Client: The target is a GSKIP domain-containing protein from Araneoidea spiders, possibly just one domain of it. Its sequence is: MEMDLPVGKRENELWIDWKEEAVFVIRDVGFAVKDIAISTKIPQTQTEIYLNVETKEGQKLCVELSSYGFKVVSDCFDKVNEFYEDQTYYETFYALMDKYSSQFRECFAAALEKKLSQLTS

The binder is a nanobody that starts as: QVQLQESGGGLVQPGGSLRLSCAASGFTNRPILGSWVRQAPGEGREWVSRISLRTGGKYYADSVKGRFTIARDNVKNTLYLLMDSLKSDDTAVYYCARLTFDPETGRKDIYWGQGTQVTVSS

This is the structural model for those sequences.
């Protein structure tokens, strides 16, 4: 059976809005980094968006978010370095940050433990 | 073989609750989005809710905000729609959909379930 999808002004965007995805990430993880924001200098497209992240350790990262996952594209804000040494696409922001920030791991683990204790109490 | 199978539909009175499930099997490409879409008799399809499998972000149509909750069980590879405070206007066939992505080709594919009937009637 052929069925029509709900129709809107931007039909191809009904399934994924990368700006909304980035805003959710910022809201979800902001407590565990020094700074995180959408890059205003690297244009967002329908296929990817870029986040500037400063870890609590002070490391700066530019991170691509796309259907491929999360990828560090440079060690400074607002830059894409095609030859950056880490070419990995991480499945989640947490998996990426587990590699780049031990303080992120500690903050996230503490927050998760607190939420789990609230469910069991 | 790729399959999405909805379950949990049925007849319920106004104000009642239902939990829909969508079990996924046979997928080799990674999912990036799960979605619920409904179609009432004589009407076009209406998007209901979606969840990003990259970020965990949850999104709802205005007509269901505050009443419906989308959820995912990664272990069972199952998508849920928890429906509360049901109204007659919620009567429809509910379909789940999954968007996948193949990183080697860049191809996106949409897969649909067969649908489950929800009827809200006194």
């Amino acid at each position: 059976m052929e069925m029509d999808l709900p129709v809107g002004k931007r039909e191809n965007e009904l399934w994924i809005d990368w700006k909304e995805e980035a805003v959710f990430v910022i809201r979800d993880v902001g407590f565990a980094v020094k700074d995180i924001a959408i890059s205003t200098k690297i244009p967002q497209t329908q296929t990817e968006i870029y986040l500037n992240v400063e870890t609590k350790e002070g490391q700066k990262l530019c991170v691509e978010l796309s259907s491929y996952g999360f990828k560090v594209v440079s060690d400074c804000f607002d830059k894409v370095n095609e030859f950056y040494e880490d070419q990995t696409y991480y499945e989640t922001f947490y998996a990426l940050m587990d590699k780049y920030s031990s303080q992120f791991r500690e903050c996230f683990a503490a927050a998760l433990e607190k939420k789990l204790s609230q469910l069991t109490s | 073989q790729v399959q999405l199978q909805e379950s949990g539909g049925g007849l319920v009175q106004p104000g009642g609750s239902l939990r829909l499930s969508c079990a996924a099997s046979g997928f080799t490409n990674r999912p990036i989005l799960g979605s619920w879409v409904r179609q009432a008799p004589g009407e076009g399809r209406e998007w209901v809710s979606r969840i990003s499998l990259r970020t965990g972000g949850k999104y709802y149509a205005d007509s269901v905000k505050g009443r419906f909750t989308i959820a995912r069980d990664n272990v069972k590879n199952t998508l849920y729609l928890l429906m509360d405070s049901l109204k007659s206007d919620d009567t429809a066939v509910y379909y789940c959909a999954r968007l996948t992505f193949d990183p080697e080709t860049g191809r996106k594919d949409i897969y649909w379930g067969q649908g489950t009937q929800v009827t809200v009637s006194s």

Where does it sit?

Consultant: It covers the target's N-terminal loop, a helix bearing E20, E21 and V25, and a loop around S67 and Y68. All structures and binding effects here are computed predictions, not experimental findings. Numbering runs sequentially along each chain, without an antibody scheme.

Client: Does G56W in the binder compromise binding relative to the start?

Consultant: No, it is predicted to match it. In CDR2, glycine only grazes target F24, and the much larger tryptophan does the same. Binder A97 and I110 pick up contact with target L14 without evident benefit. The start remains the working design.

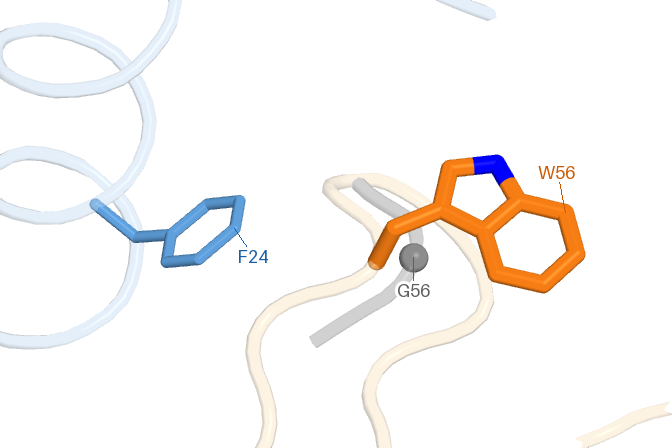
G56W beside target F24, with the old side chain gray, the new one orange and target residues blue. These views use one predicted model apiece and draw its polar contacts as dashes; the text goes by what most predictions agree on, which may be fewer bonds.

Client: Where does A97L land relative to the working design?

Consultant: On par in the predictions, so it is not kept. This CDR3 alanine just brushes target W15, and leucine finds no lasting contact for its extra hydrophobic surface.

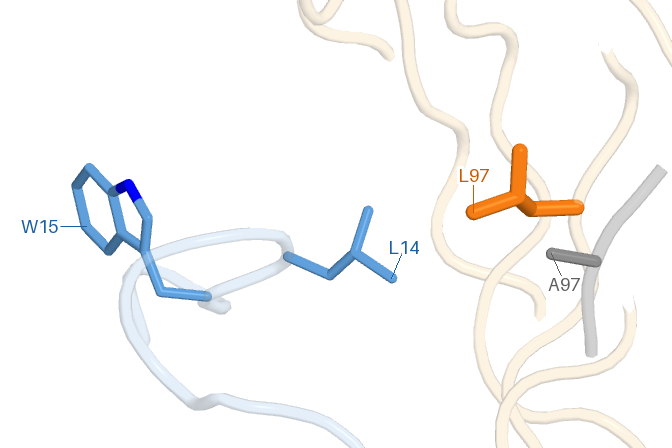
A97L with target L14 and W15.

Client: Does I32L/I110T bind more tightly than the working design?

Consultant: Yes, more tightly as modelled, and both mutations carry forward. In CDR1, L32 rests against target I16 and S67, which isoleucine hardly reaches. In CDR3, position 110 trades target L5 for L14. The binder shifts, bringing its L99 onto target L14 and taking its R45 and Y95 off target M3. Closer packing along this loop may explain the gain, but neither mutation can be credited alone.

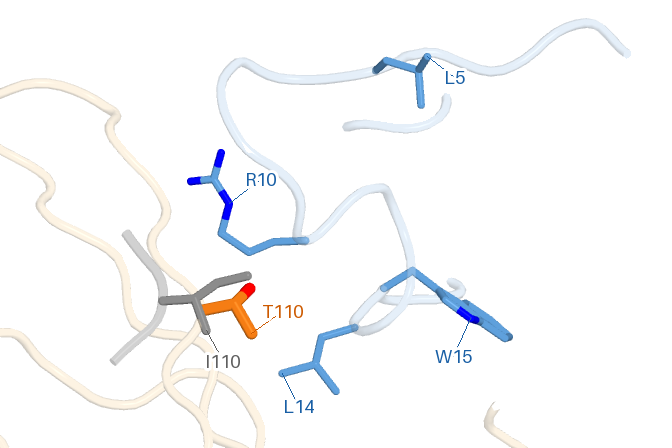
I110T with target L5, R10, L14 and W15.

Client: Does L33R/R54N compromise binding?

Consultant: Yes, it is predicted to, and the pair is dropped. Binder R33 gives up leucine's packing against target L14 for hydrogen bonds to the backbone of N12, E13 and W15. In CDR2, N54 loses arginine's backbone hydrogen bonds, its packing and its salt bridge to target E91. The pose moves, and binder T110 also leaves target L14. The new bonds apparently cannot cover the losses.

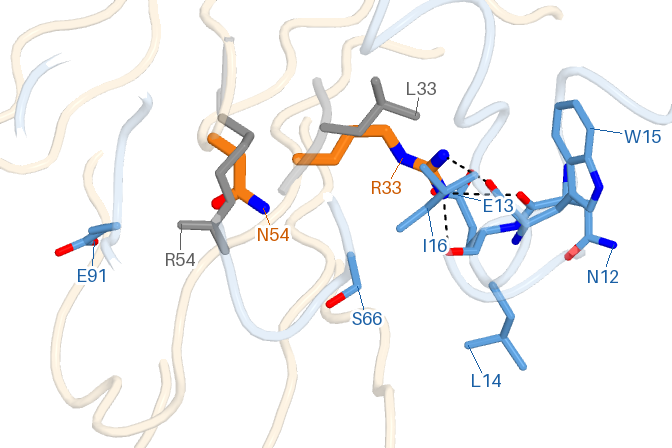
L33R/R54N with target N12 through I16, S66 and E91.

Client: Where does G57E/G106L land?

Consultant: Far below the working design in predicted binding. Binder G57 in CDR2 lies at the edge of target F24, and G106 in CDR3 skims target Y68. The mutant cannot be placed reliably, and those faint old contacts don't explain the drop.

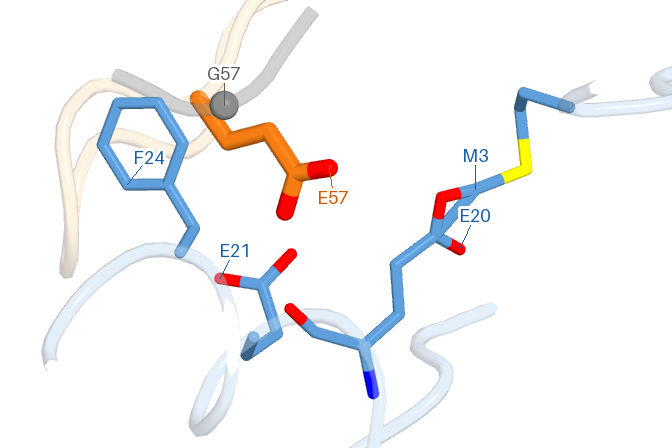
G57E with target M3, E20, E21 and F24.

Client: Does G57A/T110N bind more tightly?

Consultant: No, it is expected to bind far less tightly. Binder T110 lies against target L14 beforehand, but no dependable pose emerges afterward. Position 57 may need glycine's small size or backbone freedom, though asparagine at 110 could also be responsible.

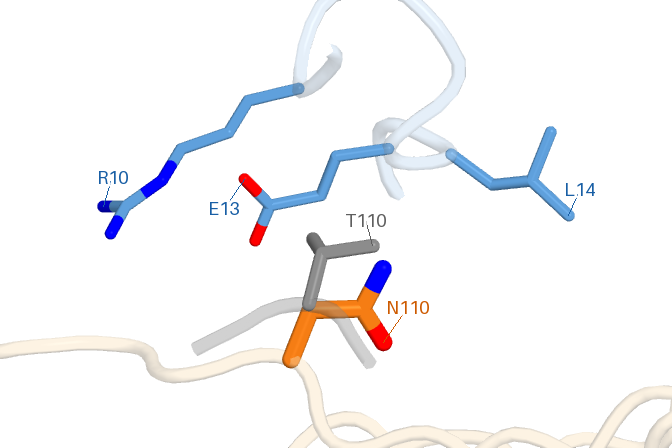
T110N with target R10, E13 and L14.

Client: Does R54I compromise binding?

Consultant: No, it is a predicted improvement and joins I32L/I110T in the working design. Arginine hydrogen-bonds to the backbone of target S67 and E91, leans on G69 and F70, and forms a salt bridge with E91. Isoleucine replaces all that with packing against target W18, and binder R30 loses its own bridge to E91. Burying a hydrophobic side chain against an aromatic ring is plausibly worth more than polar contacts that compete with water.

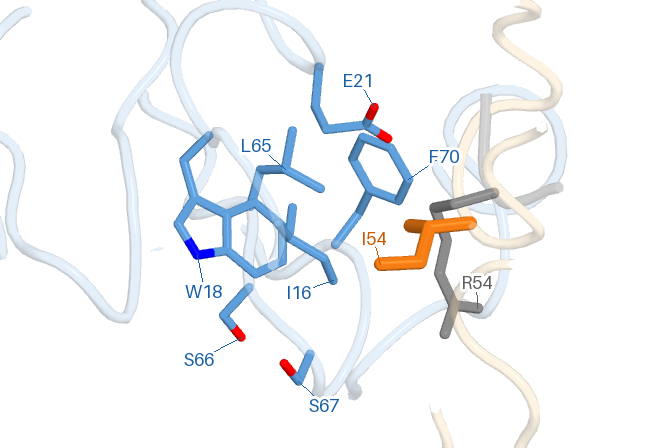
R54I with target residues including W18, L65, S67 and F70.

Client: Where does L33G/T55F land?

Consultant: Far below the working design, by prediction, with no trustworthy pose. Glycine removes the binder side chain that covers target L14. In CDR2, T55 hydrogen-bonds to target E21 while fitting against F24 and V25. Phenylalanine lacks the hydroxyl and may be too bulky, so either mutation could do the damage.

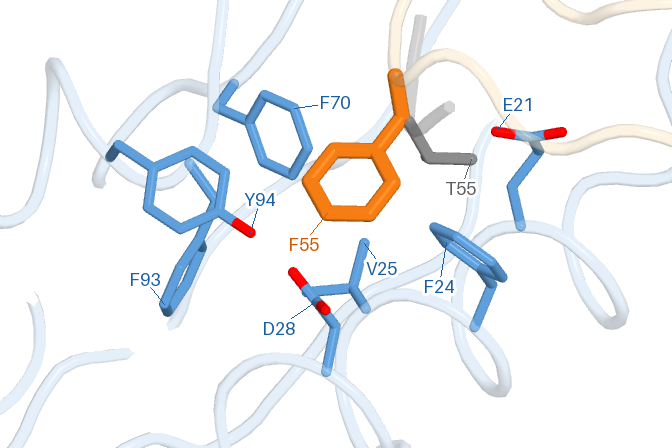
T55F with target residues including E21, F24 and V25.

Client: Does A97R/P103L bind more tightly?

Consultant: No, about as tightly in the model, so neither is kept. Both CDR3 positions retain their partners, 97 on target L14 and 103 on target Y68. Binder L33 gains contact with target W15 and I16, while binder R30 and K108 lose hydrogen bonds and T55 leaves target F24. These changes may cancel out.

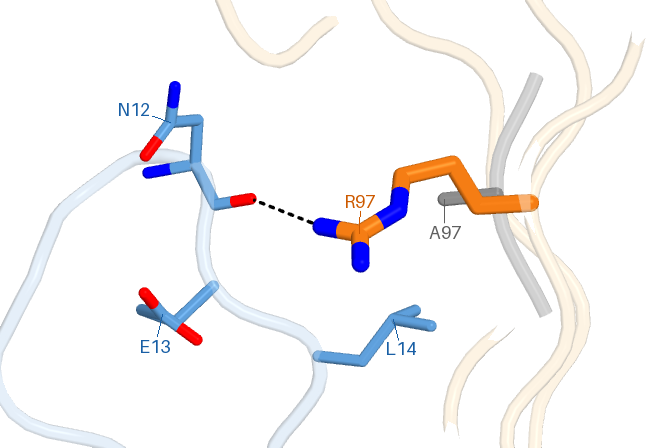
A97R with target N12, E13 and L14.

Client: Does A97E/L99F compromise binding?

Consultant: Yes, the predicted loss is large. Binder L99 spans target L14, W15 and I16, whereas phenylalanine reaches only L14. Binder E97 leaves L14 and scarcely meets target R10. As the pose shifts, binder L33 and S35 lose L14 too. A carboxylate, a rigid ring or both may disrupt the enclosure of that leucine.

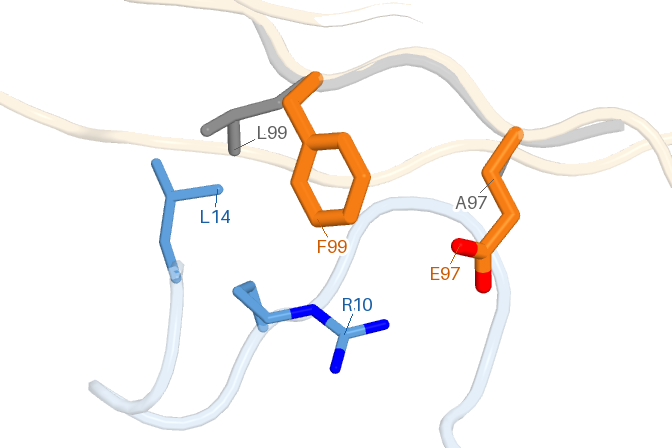
A97E/L99F with target R10 and L14, the old binder laid onto the new pose.

Client: Where does S35R/L99M land?

Consultant: Below the working design, as computed. In CDR1, position 35 moves from target L14 to E13, where arginine hydrogen-bonds to the backbone. Binder M99 keeps target L14 but loses W15 and I16. In the shifted pose, binder A97 loses its packing against L14 and T110 its bond to that residue's backbone. A new polar contact again seems a poor exchange for close fit.

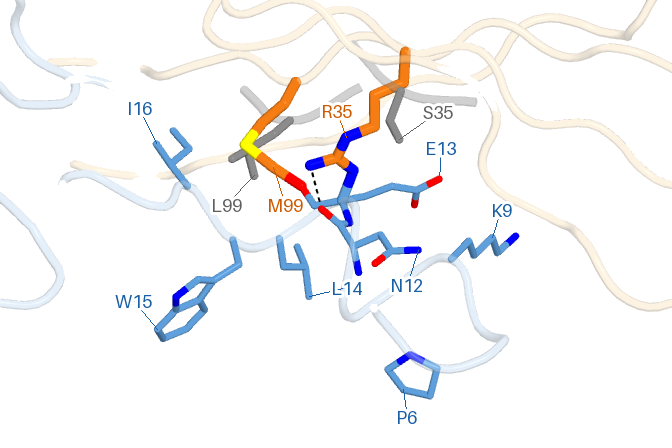
S35R/L99M with target P6, K9 and N12 through I16.

Client: Does S52R/T110M bind more tightly?

Consultant: No, far less tightly by prediction, and its placement is uncertain. Binder S52 in CDR2 hydrogen-bonds to target E21, while T110 sits against target E13 and L14 and bonds to the L14 backbone. Long side chains probably fit poorly in place of one or both small, hydroxyl-bearing residues.

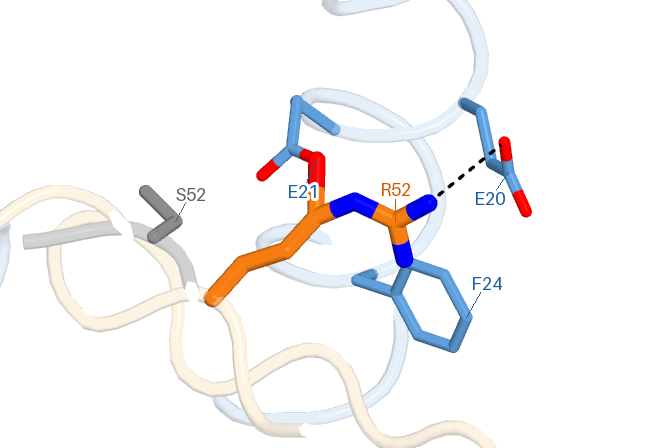
S52R with target E20, E21 and F24.

Client: Does G106P compromise binding?

Consultant: No, modelled binding is about level, and the working design stays. Proline, like glycine, only skims target Y68. The pose moves, binder R30 loses its bond to the Y68 backbone, and binder S35 and A97 leave target L14. The contacts don't explain why this costs so little.

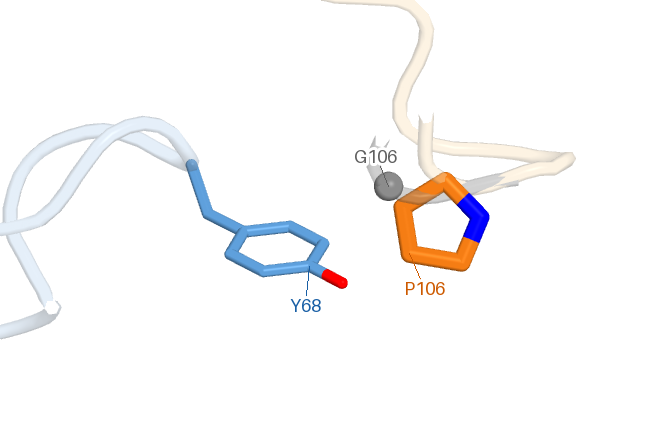
G106P beside target Y68.

Client: Where does L32G/G57D land?

Consultant: Far below the working design in the predictions, without a reliable pose. Glycine at 32 removes the side chain that meets target I16 and S67, and aspartate puts a charge near target F24. Every design replacing binder G57 has fared badly, which casts suspicion there, although each carries another mutation.

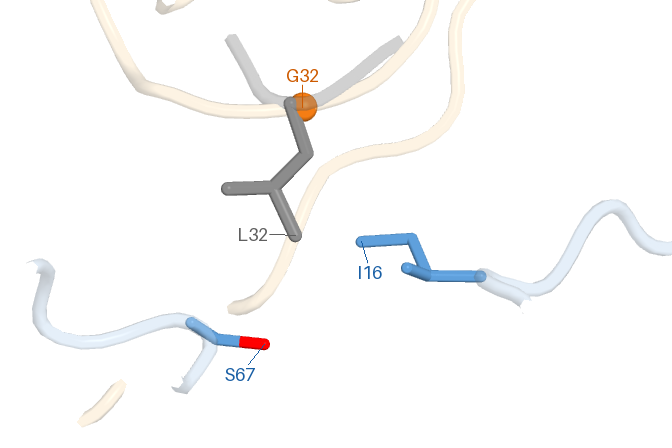
L32G with target I16 and S67, the variant laid onto the earlier design's pose.

Client: Does T55H/T110L bind more tightly?

Consultant: No, it is predicted to bind far less tightly, and no clear arrangement emerges. Each binder threonine combines packing with a hydrogen bond, T55 to target E21 and T110 to the target L14 backbone. Histidine may crowd the helix, but its effect cannot be separated from leucine's.

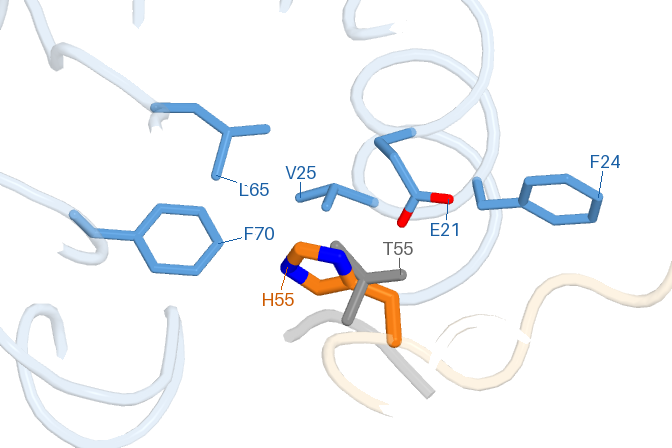
T55H with target E21, F24, V25, L65 and F70.

Client: Does P31V/P103V compromise binding?

Consultant: No, it improves computed binding, and both mutations are kept. Position 31 in CDR1 has no lasting target contact either way, and 103 rests on target Y68 before and after. The contacts don't explain the gain; replacing proline might let either loop settle more comfortably.

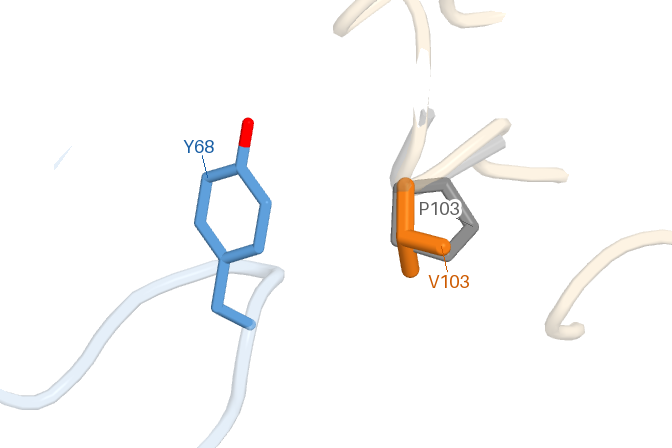
P103V beside target Y68.

Client: Where does L32S/G34E land?

Consultant: Above the working design, as predicted, so both carry forward. Binder S32 only brushes target I16 and S67, where leucine packs, and position 34 in CDR1 has no stable target contact as either residue. Elsewhere, binder I54 gains packing with target S67, T55 with target L65, and L99 with target W15. The benefit may be indirect and cannot be assigned to one mutation.

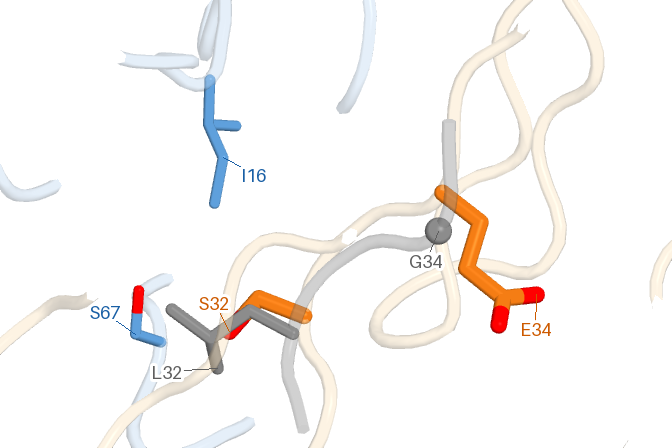
L32S/G34E with target I16 and S67.

Client: Which design is best overall?

Consultant: The one carrying P31V/I32S/G34E/R54I/P103V/I110T relative to the start. Its predicted binding is far better, and its interface is modelled with confidence. Its sequence is: QVQLQESGGGLVQPGGSLRLSCAASGFTNRVSLESWVRQAPGEGREWVSRISLITGGKYYADSVKGRFTIARDNVKNTLYLLMDSLKSDDTAVYYCARLTFDVETGRKDTYWGQGTQVTVSS

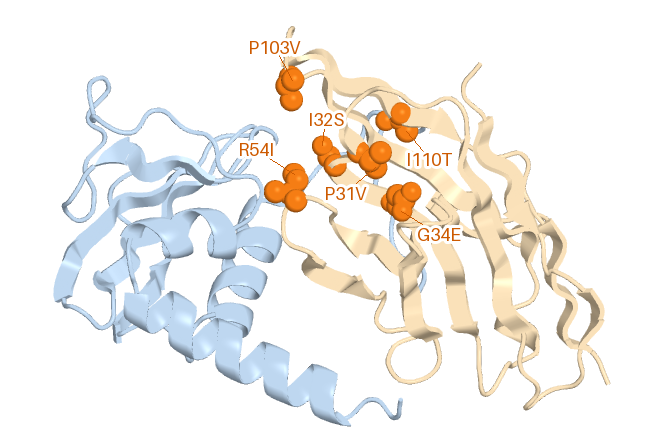
The final complex, with the target pale blue, the binder pale orange and side chains that differ from the start as orange spheres.

Client: What does this target want from a binder?

Consultant: The predictions favor a close fit around target L14, supplied by binder L33, S35, A97, L99 and T110. Leucine at 99 also reaches target W15 and I16, and threonine at 110 adds a backbone hydrogen bond. At the helix, they favor hydroxyl-bearing partners for target E21: small S52 and T55, along with Y59. Binder position 54 does best with hydrophobic isoleucine against target W18, the only gain traced to a single mutation. Binder F101 and V103 cover target Y68, while R30 bonds to that loop's backbone.

There is latitude at binder 56 and 106, position 97 accepts leucine or arginine, and 32 need not be hydrophobic, at least alongside E34. The predictions argue against replacing binder G57, L33 or L99, enlarging S35, S52, T55 or T110, or putting glutamate at 97, though all those warnings come from paired mutations. They also disfavor giving up packing around target L14 to collect extra hydrogen bonds.